Nanobody variants against a bacterial DUF1579 domain-containing protein

Our target is a bacterial DUF1579 domain-containing protein: MKGRHDFAFQTGEWQVRHRKLVRRLAGCRRWYEFGGTCRGWEVLGGAGNVDDHWLDDPGGAYAAATVRRADPATGLWTIWWMDQRFPGLAAPLEGRFEKGIGTFFGVDELEGQPIVMRFIWSRICANSARWEQAFSADGGTSWETNWVMDFARA

Our starting nanobody, numbered sequentially along the chain, is: ELQLVESGGGLVQAGGSLTVSCAASGRNFSSYTLGWSRQAPGKERELVAGIYPGGYPGYADSVKGRFTISRDNAKNTLYLQMNSLKPEDTAMYYCAAGKASPHETLFGIPYDYWGQGTQVTVSG

The predicted pose of the binder on its target:
């Protein structure tokens, strides 16, 4: 089964250090930091993964969850985010791991304008991992990183 | 299409409390993310508190634990309760409204509508 256990590293309980860019796709260089927690586990025999976050964001603390699923034929993962502050599911991202780095892309809007979203999972070790989000307003030619999560096992 | 008018500013002693209010007129007040920003002389405007349509509040570190933002959608009114006031809280306080999604941070929302401000002065 392709993609099985690609997210197994995320299983367990984590302290998460967040950094967020204040204004996105606006030339902003101001960041803020906050703490949070995450609990992750495998579903679908390792062809899926779920996590449950608490984000102590000073811009409004909130819960969020992620559901992830691999297509067993291709190994392509789809990722859906749920944010307590807003109804519904976010637009999905798709991607895969190569050489220990997970790269995922999706499309959405920011302030009514189309964007491309990119997630990167990297620096994956037994007791730590990094996740990054970036946006592109030019179809993926240039990217602005706007959110970083540093995971450390609780 | 939303007009905002602040009130309730004034002079208060350090350690004191004050509530400022923002009355909105126009449509769809309940659908906006709302905020209070402040500007002291010689400083940039800074968002000190915000509140999403569903009532989830957020605060700048400088005011967390001392200020409480709230909204009353039936009265089209936004409030900021300020407790344990310090001289550095002295500023013109502005009410703001904008549309937001999960992709904006509270501190980076491009607020579309602004009031004219109400002065808060903390002495002593």
């Amino acid at each position: 089964m392709k993609g099985r256990h690609d997210f197994a590293f995320q299983t367990g309980e984590w302290q998460v250090r967040h950094r967020k860019l204040v204004r996105r796709l606006a030339g902003c260089r101001r960041w803020y930091e906050f703490g949070g927690t995450c609990r992750g586990w495998e579903v679908l025999g390792g062809a899926g993964n779920v996590d449950d976050h608490w984000l102590d964001d000073p811009g409004g603390a909130y819960a969020a969850a992620t559901v992830r699923r691999a297509d067993p034929a291709t190994g392509l993962w789809t990722i859906w985010w749920m944010d307590q502050r807003f109804p519904g599911l976010a637009a999905p991202l798709e991607g895969r791991f190569e050489k220990g780095i997970g790269t995922f892309f999706g499309v959405d809007e920011l302030e009514g304008q189309p964007i491309v979203m990119r997630f990167i999972w990297s620096r994956i070790c037994a007791n730590s991992a990094r996740w990054e989000q970036a946006f592109s307003a030019d179809g993926g030619t240039s990217w602005e990183t706007n959110w970083v999560m540093d995971f450390a096992r609780a | 299409e939303l007009q905002l008018v602040e009130s309730g500013g004034g002079l208060v002693q350090a350690g004191g409390s004050l509530t400022v209010s923002c009355a909105a007129s126009g449509r769809n007040f309940s659908s906006y993310t709302l905020g209070w920003s402040r500007q002291a002389p010689g400083k940039e405007r800074e968002l000190v508190a915000g509140i999403y349509p569903g009532g989830y509040p957020g605060y700048a570190d400088s005011v967390k634990g001392r200020f409480t933002i709230s909204r009353d959608n039936a009265k089209n009114t936004l409030y900021l309760q300020m407790n344990s006031l310090k001289p550095e809280d002295t500023a013109m306080y502005y009410c703001a409204a904008g549309k937001a999604s999960p992709h904006e941070t509270l501190f980076g929302i491009p607020y579309d509508y602004w009031g004219q401000g109400t002065q808060v002065t903390v002495s002593g």

Every structure and every change in binding here is computed, and none is measured.

We begin with Pro110Lys in the nanobody's CDR3, and predicted binding is greatly improved. Both side chains lie against target Glu111, and binder Thr105 gains contact with target Val22. A positive charge probably suits this acidic neighbour, although no salt bridge appears. This variant becomes the parent sequence, the one we build on.

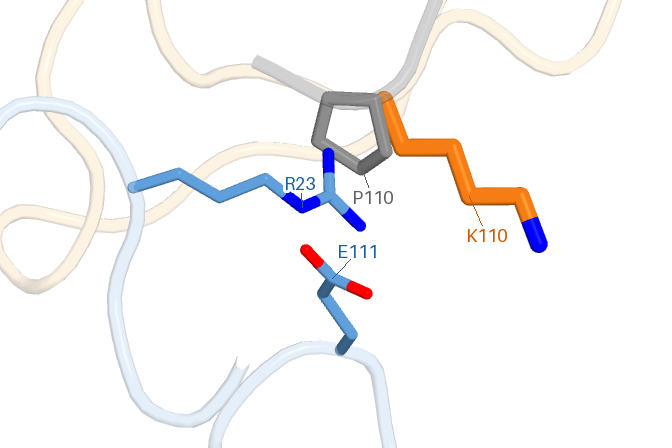
Pro110Lys beside target Arg23 and Glu111, with the old side chain gray, the new one orange and target residues blue. Throughout, dashed lines are the polar contacts of just the one model drawn; some don't hold up in repeat predictions, and the text doesn't count them.

Next comes Glu104Asp/Lys110Pro, predicted to be very damaging. Binder Glu104 rests on target Leu110, near the like charge of Glu111; the shorter aspartate instead hydrogen-bonds to the Glu111 backbone. Binder Thr105 loses its packing on target Lys20 and its hydrogen bond to Val22. Since the favorable lysine also goes, we cannot single out aspartate. We keep the parent sequence.

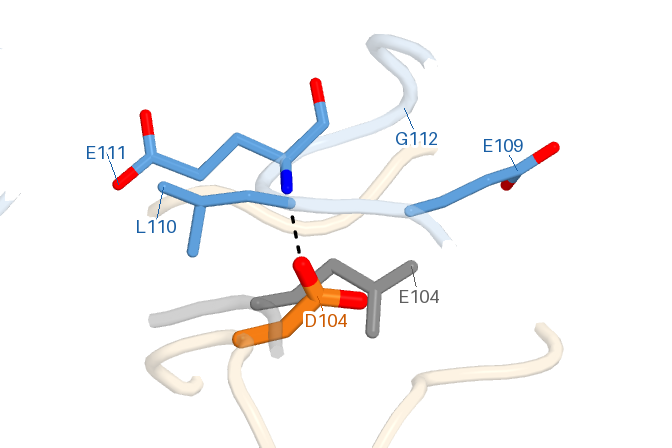
Glu104Asp near target Leu110 and Glu111, with the old binder laid onto the new pose.

In CDR2, Pro53Val/Gly54Gln reduces predicted binding. Glutamine keeps glycine's backbone hydrogen bond with target Arg85 and adds packing from Arg85 to Pro87, but valine gives up proline's contact with target Phe86. Perhaps proline and glycine shape this turn better. Neither mutation stays.

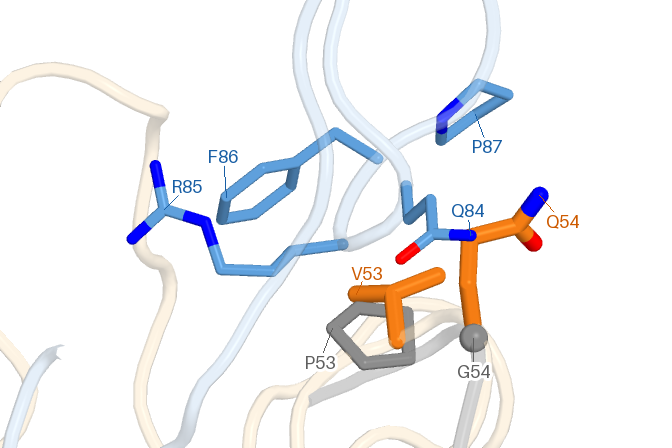
Pro53Val/Gly54Gln alongside target Arg85, Phe86 and Pro87.

Pro57Ala/Leu106Met is predicted to be advantageous. Alanine, like proline, only brushes the target loop around Gly59, and methionine takes over leucine's contact with that glycine. Binder Tyr59 gains a backbone hydrogen bond with target Pro58, while binder Pro102 leaves target Asp83. Either mutation could be responsible, and both enter the parent sequence.

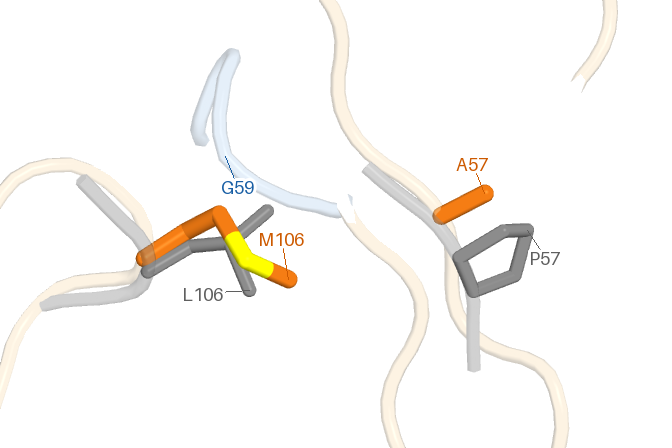
Pro57Ala/Leu106Met around target Gly59.

With Met106Ile, predicted binding is sharply reduced. Both residues lie on target Gly59, so the contacts offer no explanation. Isoleucine branches close to its backbone and may fit less easily than flexible methionine, which we retain.

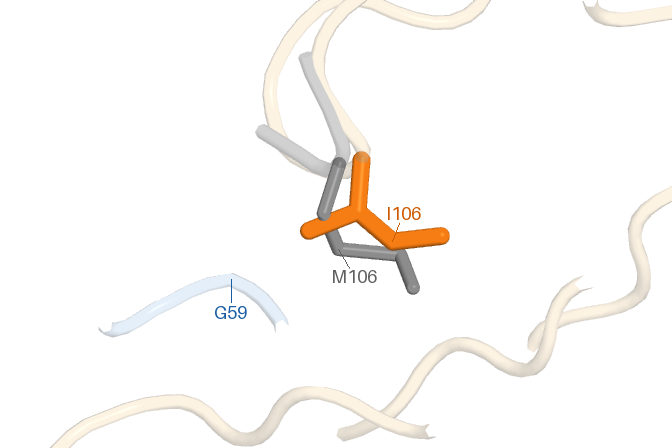
Met106Ile next to target Gly59.

The following round, Tyr56Trp/Ser101Tyr, is predicted to be severely damaging. In the parent sequence, Tyr56 hydrogen-bonds to target Gln84 and packs against it and Arg85, while Ser101 grazes target Phe86. The variant cannot be placed reliably on the target, so crowding by the larger rings is only a guess. We drop both.

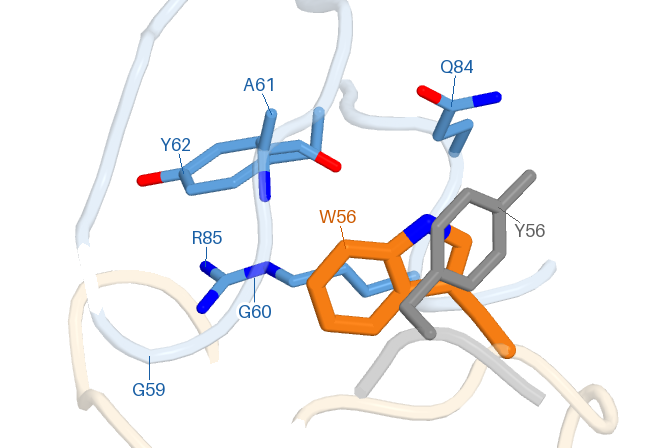
Tyr56Trp with target Tyr62, Gln84 and Arg85.

For Tyr52Glu/His103Tyr, predicted binding is again greatly reduced. Binder Tyr52 ordinarily lies against target Arg85 and Phe86, hydrogen-bonding to the arginine. Binder His103 hydrogen-bonds to target Asp108 and, through its backbone, Arg24, and nestles against Met117 and Phe135. Two well-connected residues change together, and no dependable structure emerges to show what their replacements do. The parent sequence stands.

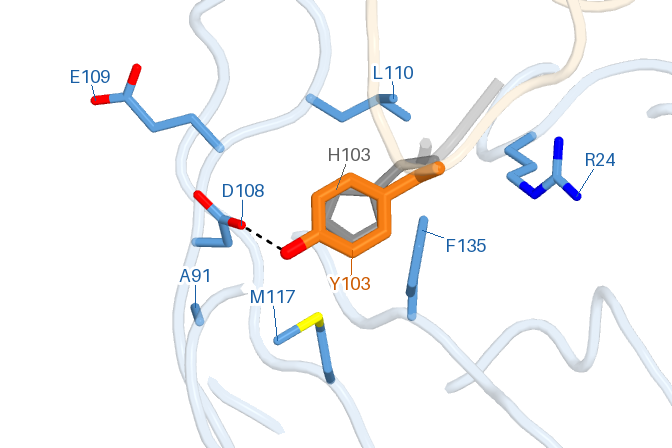
His103Tyr among target Arg24, Asp108, Met117 and Phe135.

Now take Tyr56Val/Tyr111Trp, which improves predicted binding. Valine cannot make tyrosine's hydrogen bond to target Gln84, but still touches Gln84 and Arg85 and adds Gly60 and Tyr62. The backbones of binder Gly54 and Pro102 gain hydrogen bonds to target Arg85, as binder Tyr52 and Tyr59 lose their hydrogen bonds. Neither residue at binder position 111 steadily touches the target, so valine is the likelier contributor, though it is not tested alone. Both carry forward.

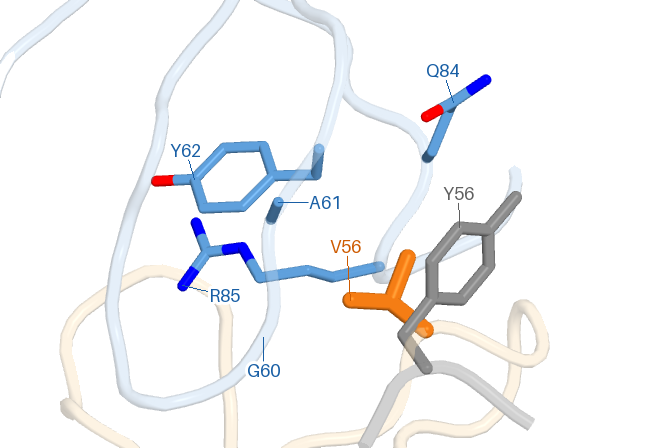
Tyr56Val amid target Gly60, Tyr62, Gln84 and Arg85.

Tyr52Asp/Met106Ser brings a large reduction in predicted binding. Small polar groups replace the ring on target Arg85 and Phe86 and the methionine on target Gly59. Lost packing is a plausible cause, but the variant's position is too uncertain to tell. We set it aside.

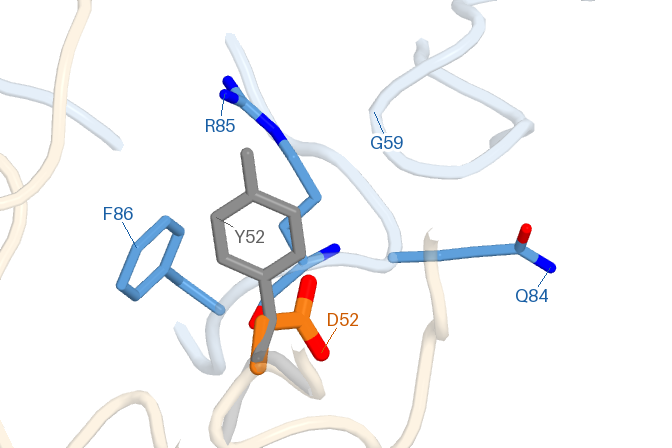
Tyr52Asp near target Arg85 and Phe86, with the variant laid onto the earlier design's pose.

The pair Gly58Leu/Ser101Thr is predicted to be highly damaging. Leucine packs against target Gly59, which glycine only skims, and threonine, like serine, hardly reaches target Phe86 and Glu109. These contacts do not account for the loss, and both mutations are discarded.

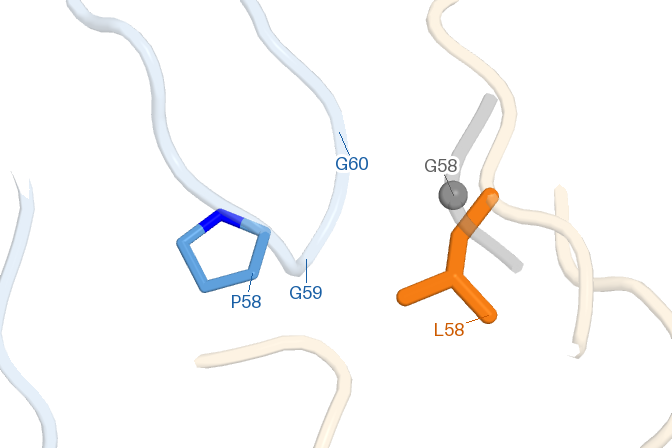
Gly58Leu by target Pro58, Gly59 and Gly60.

When we try Tyr52Asp/Ala57Ser, predicted binding is strongly reduced. Aspartate still touches target Arg85, but forms no salt bridge and loses Phe86, and binder Pro102 loses its hydrogen bond to that arginine. Serine keeps alanine's glancing contacts. This suggests that a ring at position 52 matters more than a complementary charge. We stay with the parent sequence.

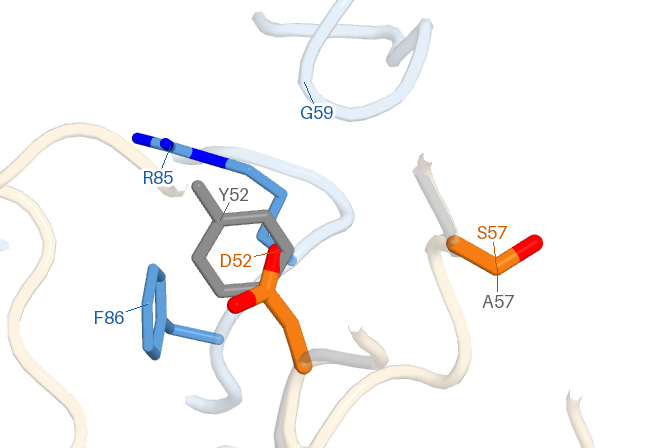
Tyr52Asp/Ala57Ser with target Gly59, Arg85 and Phe86.

Val56Tyr/Ile109Val is predicted to be damaging. Tyrosine recovers its hydrogen bond to target Gln84 but gives up Gly60 and Tyr62, and binder Pro102 no longer bonds to target Arg85. Binder position 109 has no stable contact either way. The evidence again leans toward valine's compact packing at 56, and neither mutation is kept.

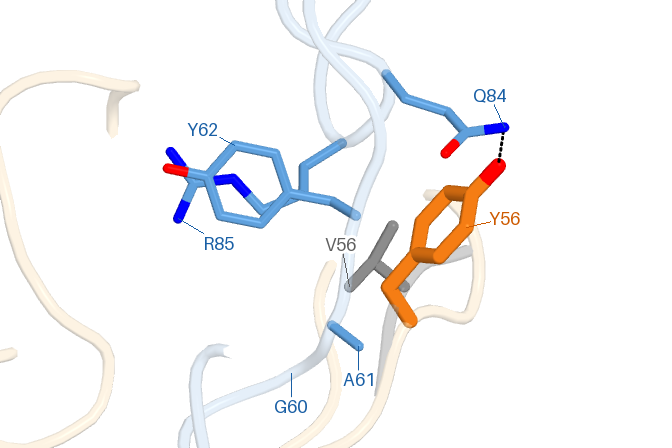
Val56Tyr facing target Gly60, Tyr62, Gln84 and Arg85.

In the round with Tyr52Arg/Phe107Arg, predicted binding is reduced. Binder Arg52 loses target Phe86 and sits against the like charge of Arg85. Binder Arg107 abandons phenylalanine's contacts with target Tyr32, Pro58 and Gly59 and approaches target Arg30. Repulsion and lost aromatic packing may both contribute, and the parent sequence remains.

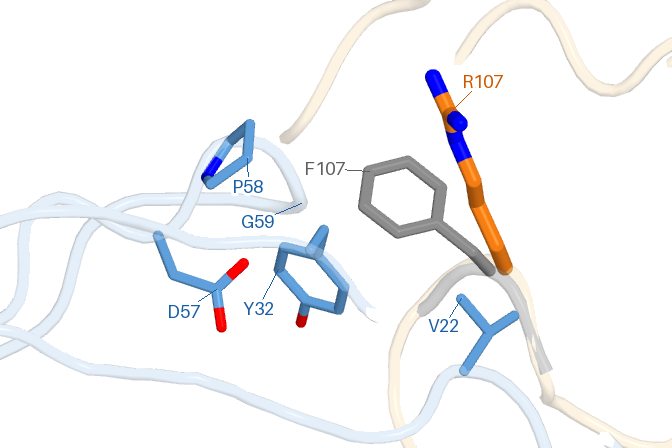
Phe107Arg near target Tyr32, Pro58 and Gly59.

On its own, Ser101Arg is predicted to be damaging. Where serine makes only faint contact, arginine forms salt bridges with target Asp108 and Glu109, so the contacts would suggest the opposite result. The loop may accommodate a large residue poorly here. Serine stays.

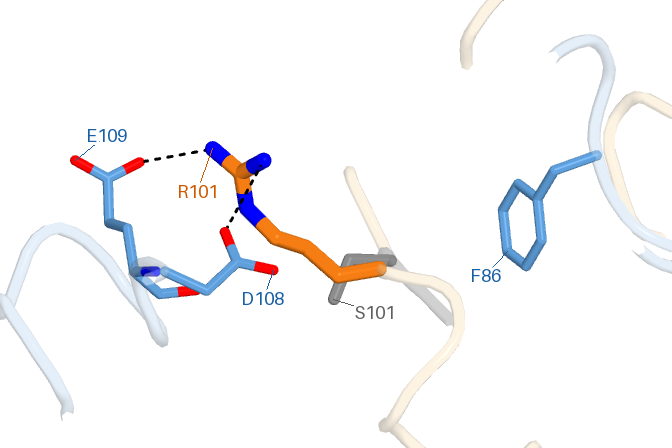
Ser101Arg beside target Phe86, Asp108 and Glu109.

With Gly98Ala/Glu104His, predicted binding is improved. Histidine preserves the packing on target Leu110, replaces a likely repulsion from Glu111 with a hydrogen bond, and bonds through its backbone to target Arg85. Binder Phe107 meanwhile loses target Tyr32 and Pro58. Binder position 98 makes no lasting contact before or after, though alanine could help by stiffening the loop. We keep both.

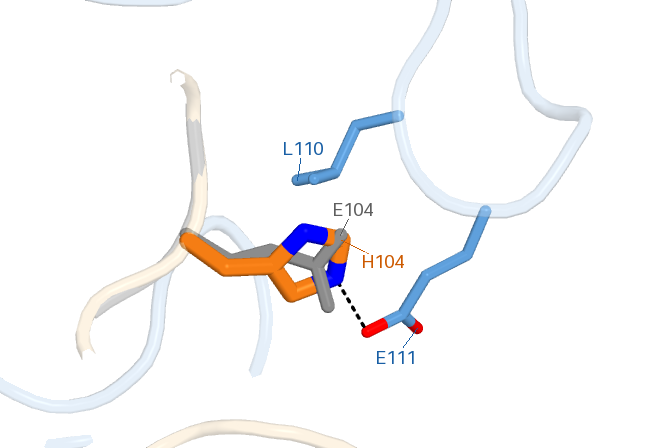
Glu104His against target Leu110 and Glu111.

That gives us the best design of the series, Tyr56Val/Pro57Ala/Gly98Ala/Glu104His/Leu106Met/Pro110Lys/Tyr111Trp, with a confidently modelled interface and predicted binding greatly improved over the start: ELQLVESGGGLVQAGGSLTVSCAASGRNFSSYTLGWSRQAPGKERELVAGIYPGGVAGYADSVKGRFTISRDNAKNTLYLQMNSLKPEDTAMYYCAAAKASPHHTMFGIKWDYWGQGTQVTVSG

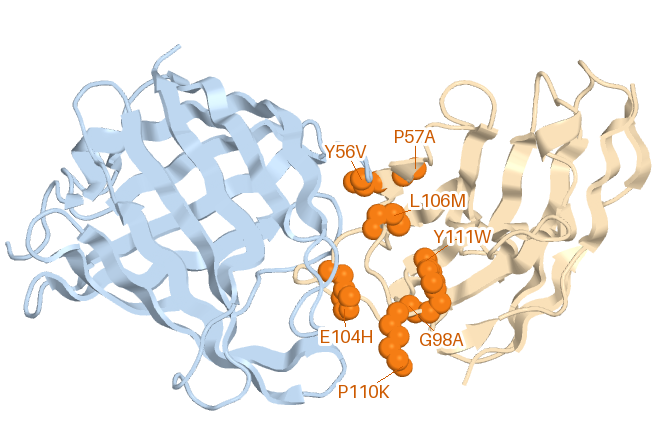
The final complex, with the target pale blue, the binder pale orange and side chains that differ from the start as orange spheres.

So what does this target want? In CDR2, the predictions favor an aromatic Tyr52 and the Pro53 and Gly54 turn against target Arg85 and Phe86, with compact Val56 reaching target Tyr62. In CDR3, they favor keeping Pro102 on target Arg85 and Phe86, His103 among target Asp108, Met117 and Phe135, and Thr105 hydrogen-bonded to the target's Val22 backbone. The binder's hydrophobic Met106 and Phe107 cover target Gly59, while hydrogen-bonding His104 and positive Lys110 suit target Glu111. Of the retained mutations, only that lysine is tested alone.

The predictions argue against isoleucine at binder position 106 and arginine at 101. Less directly, from paired mutations, they also disfavor charges at 52 or 107 and bulky side chains at 56 or 58. Throughout, an added contact, even a salt bridge, is no guarantee of better predicted binding.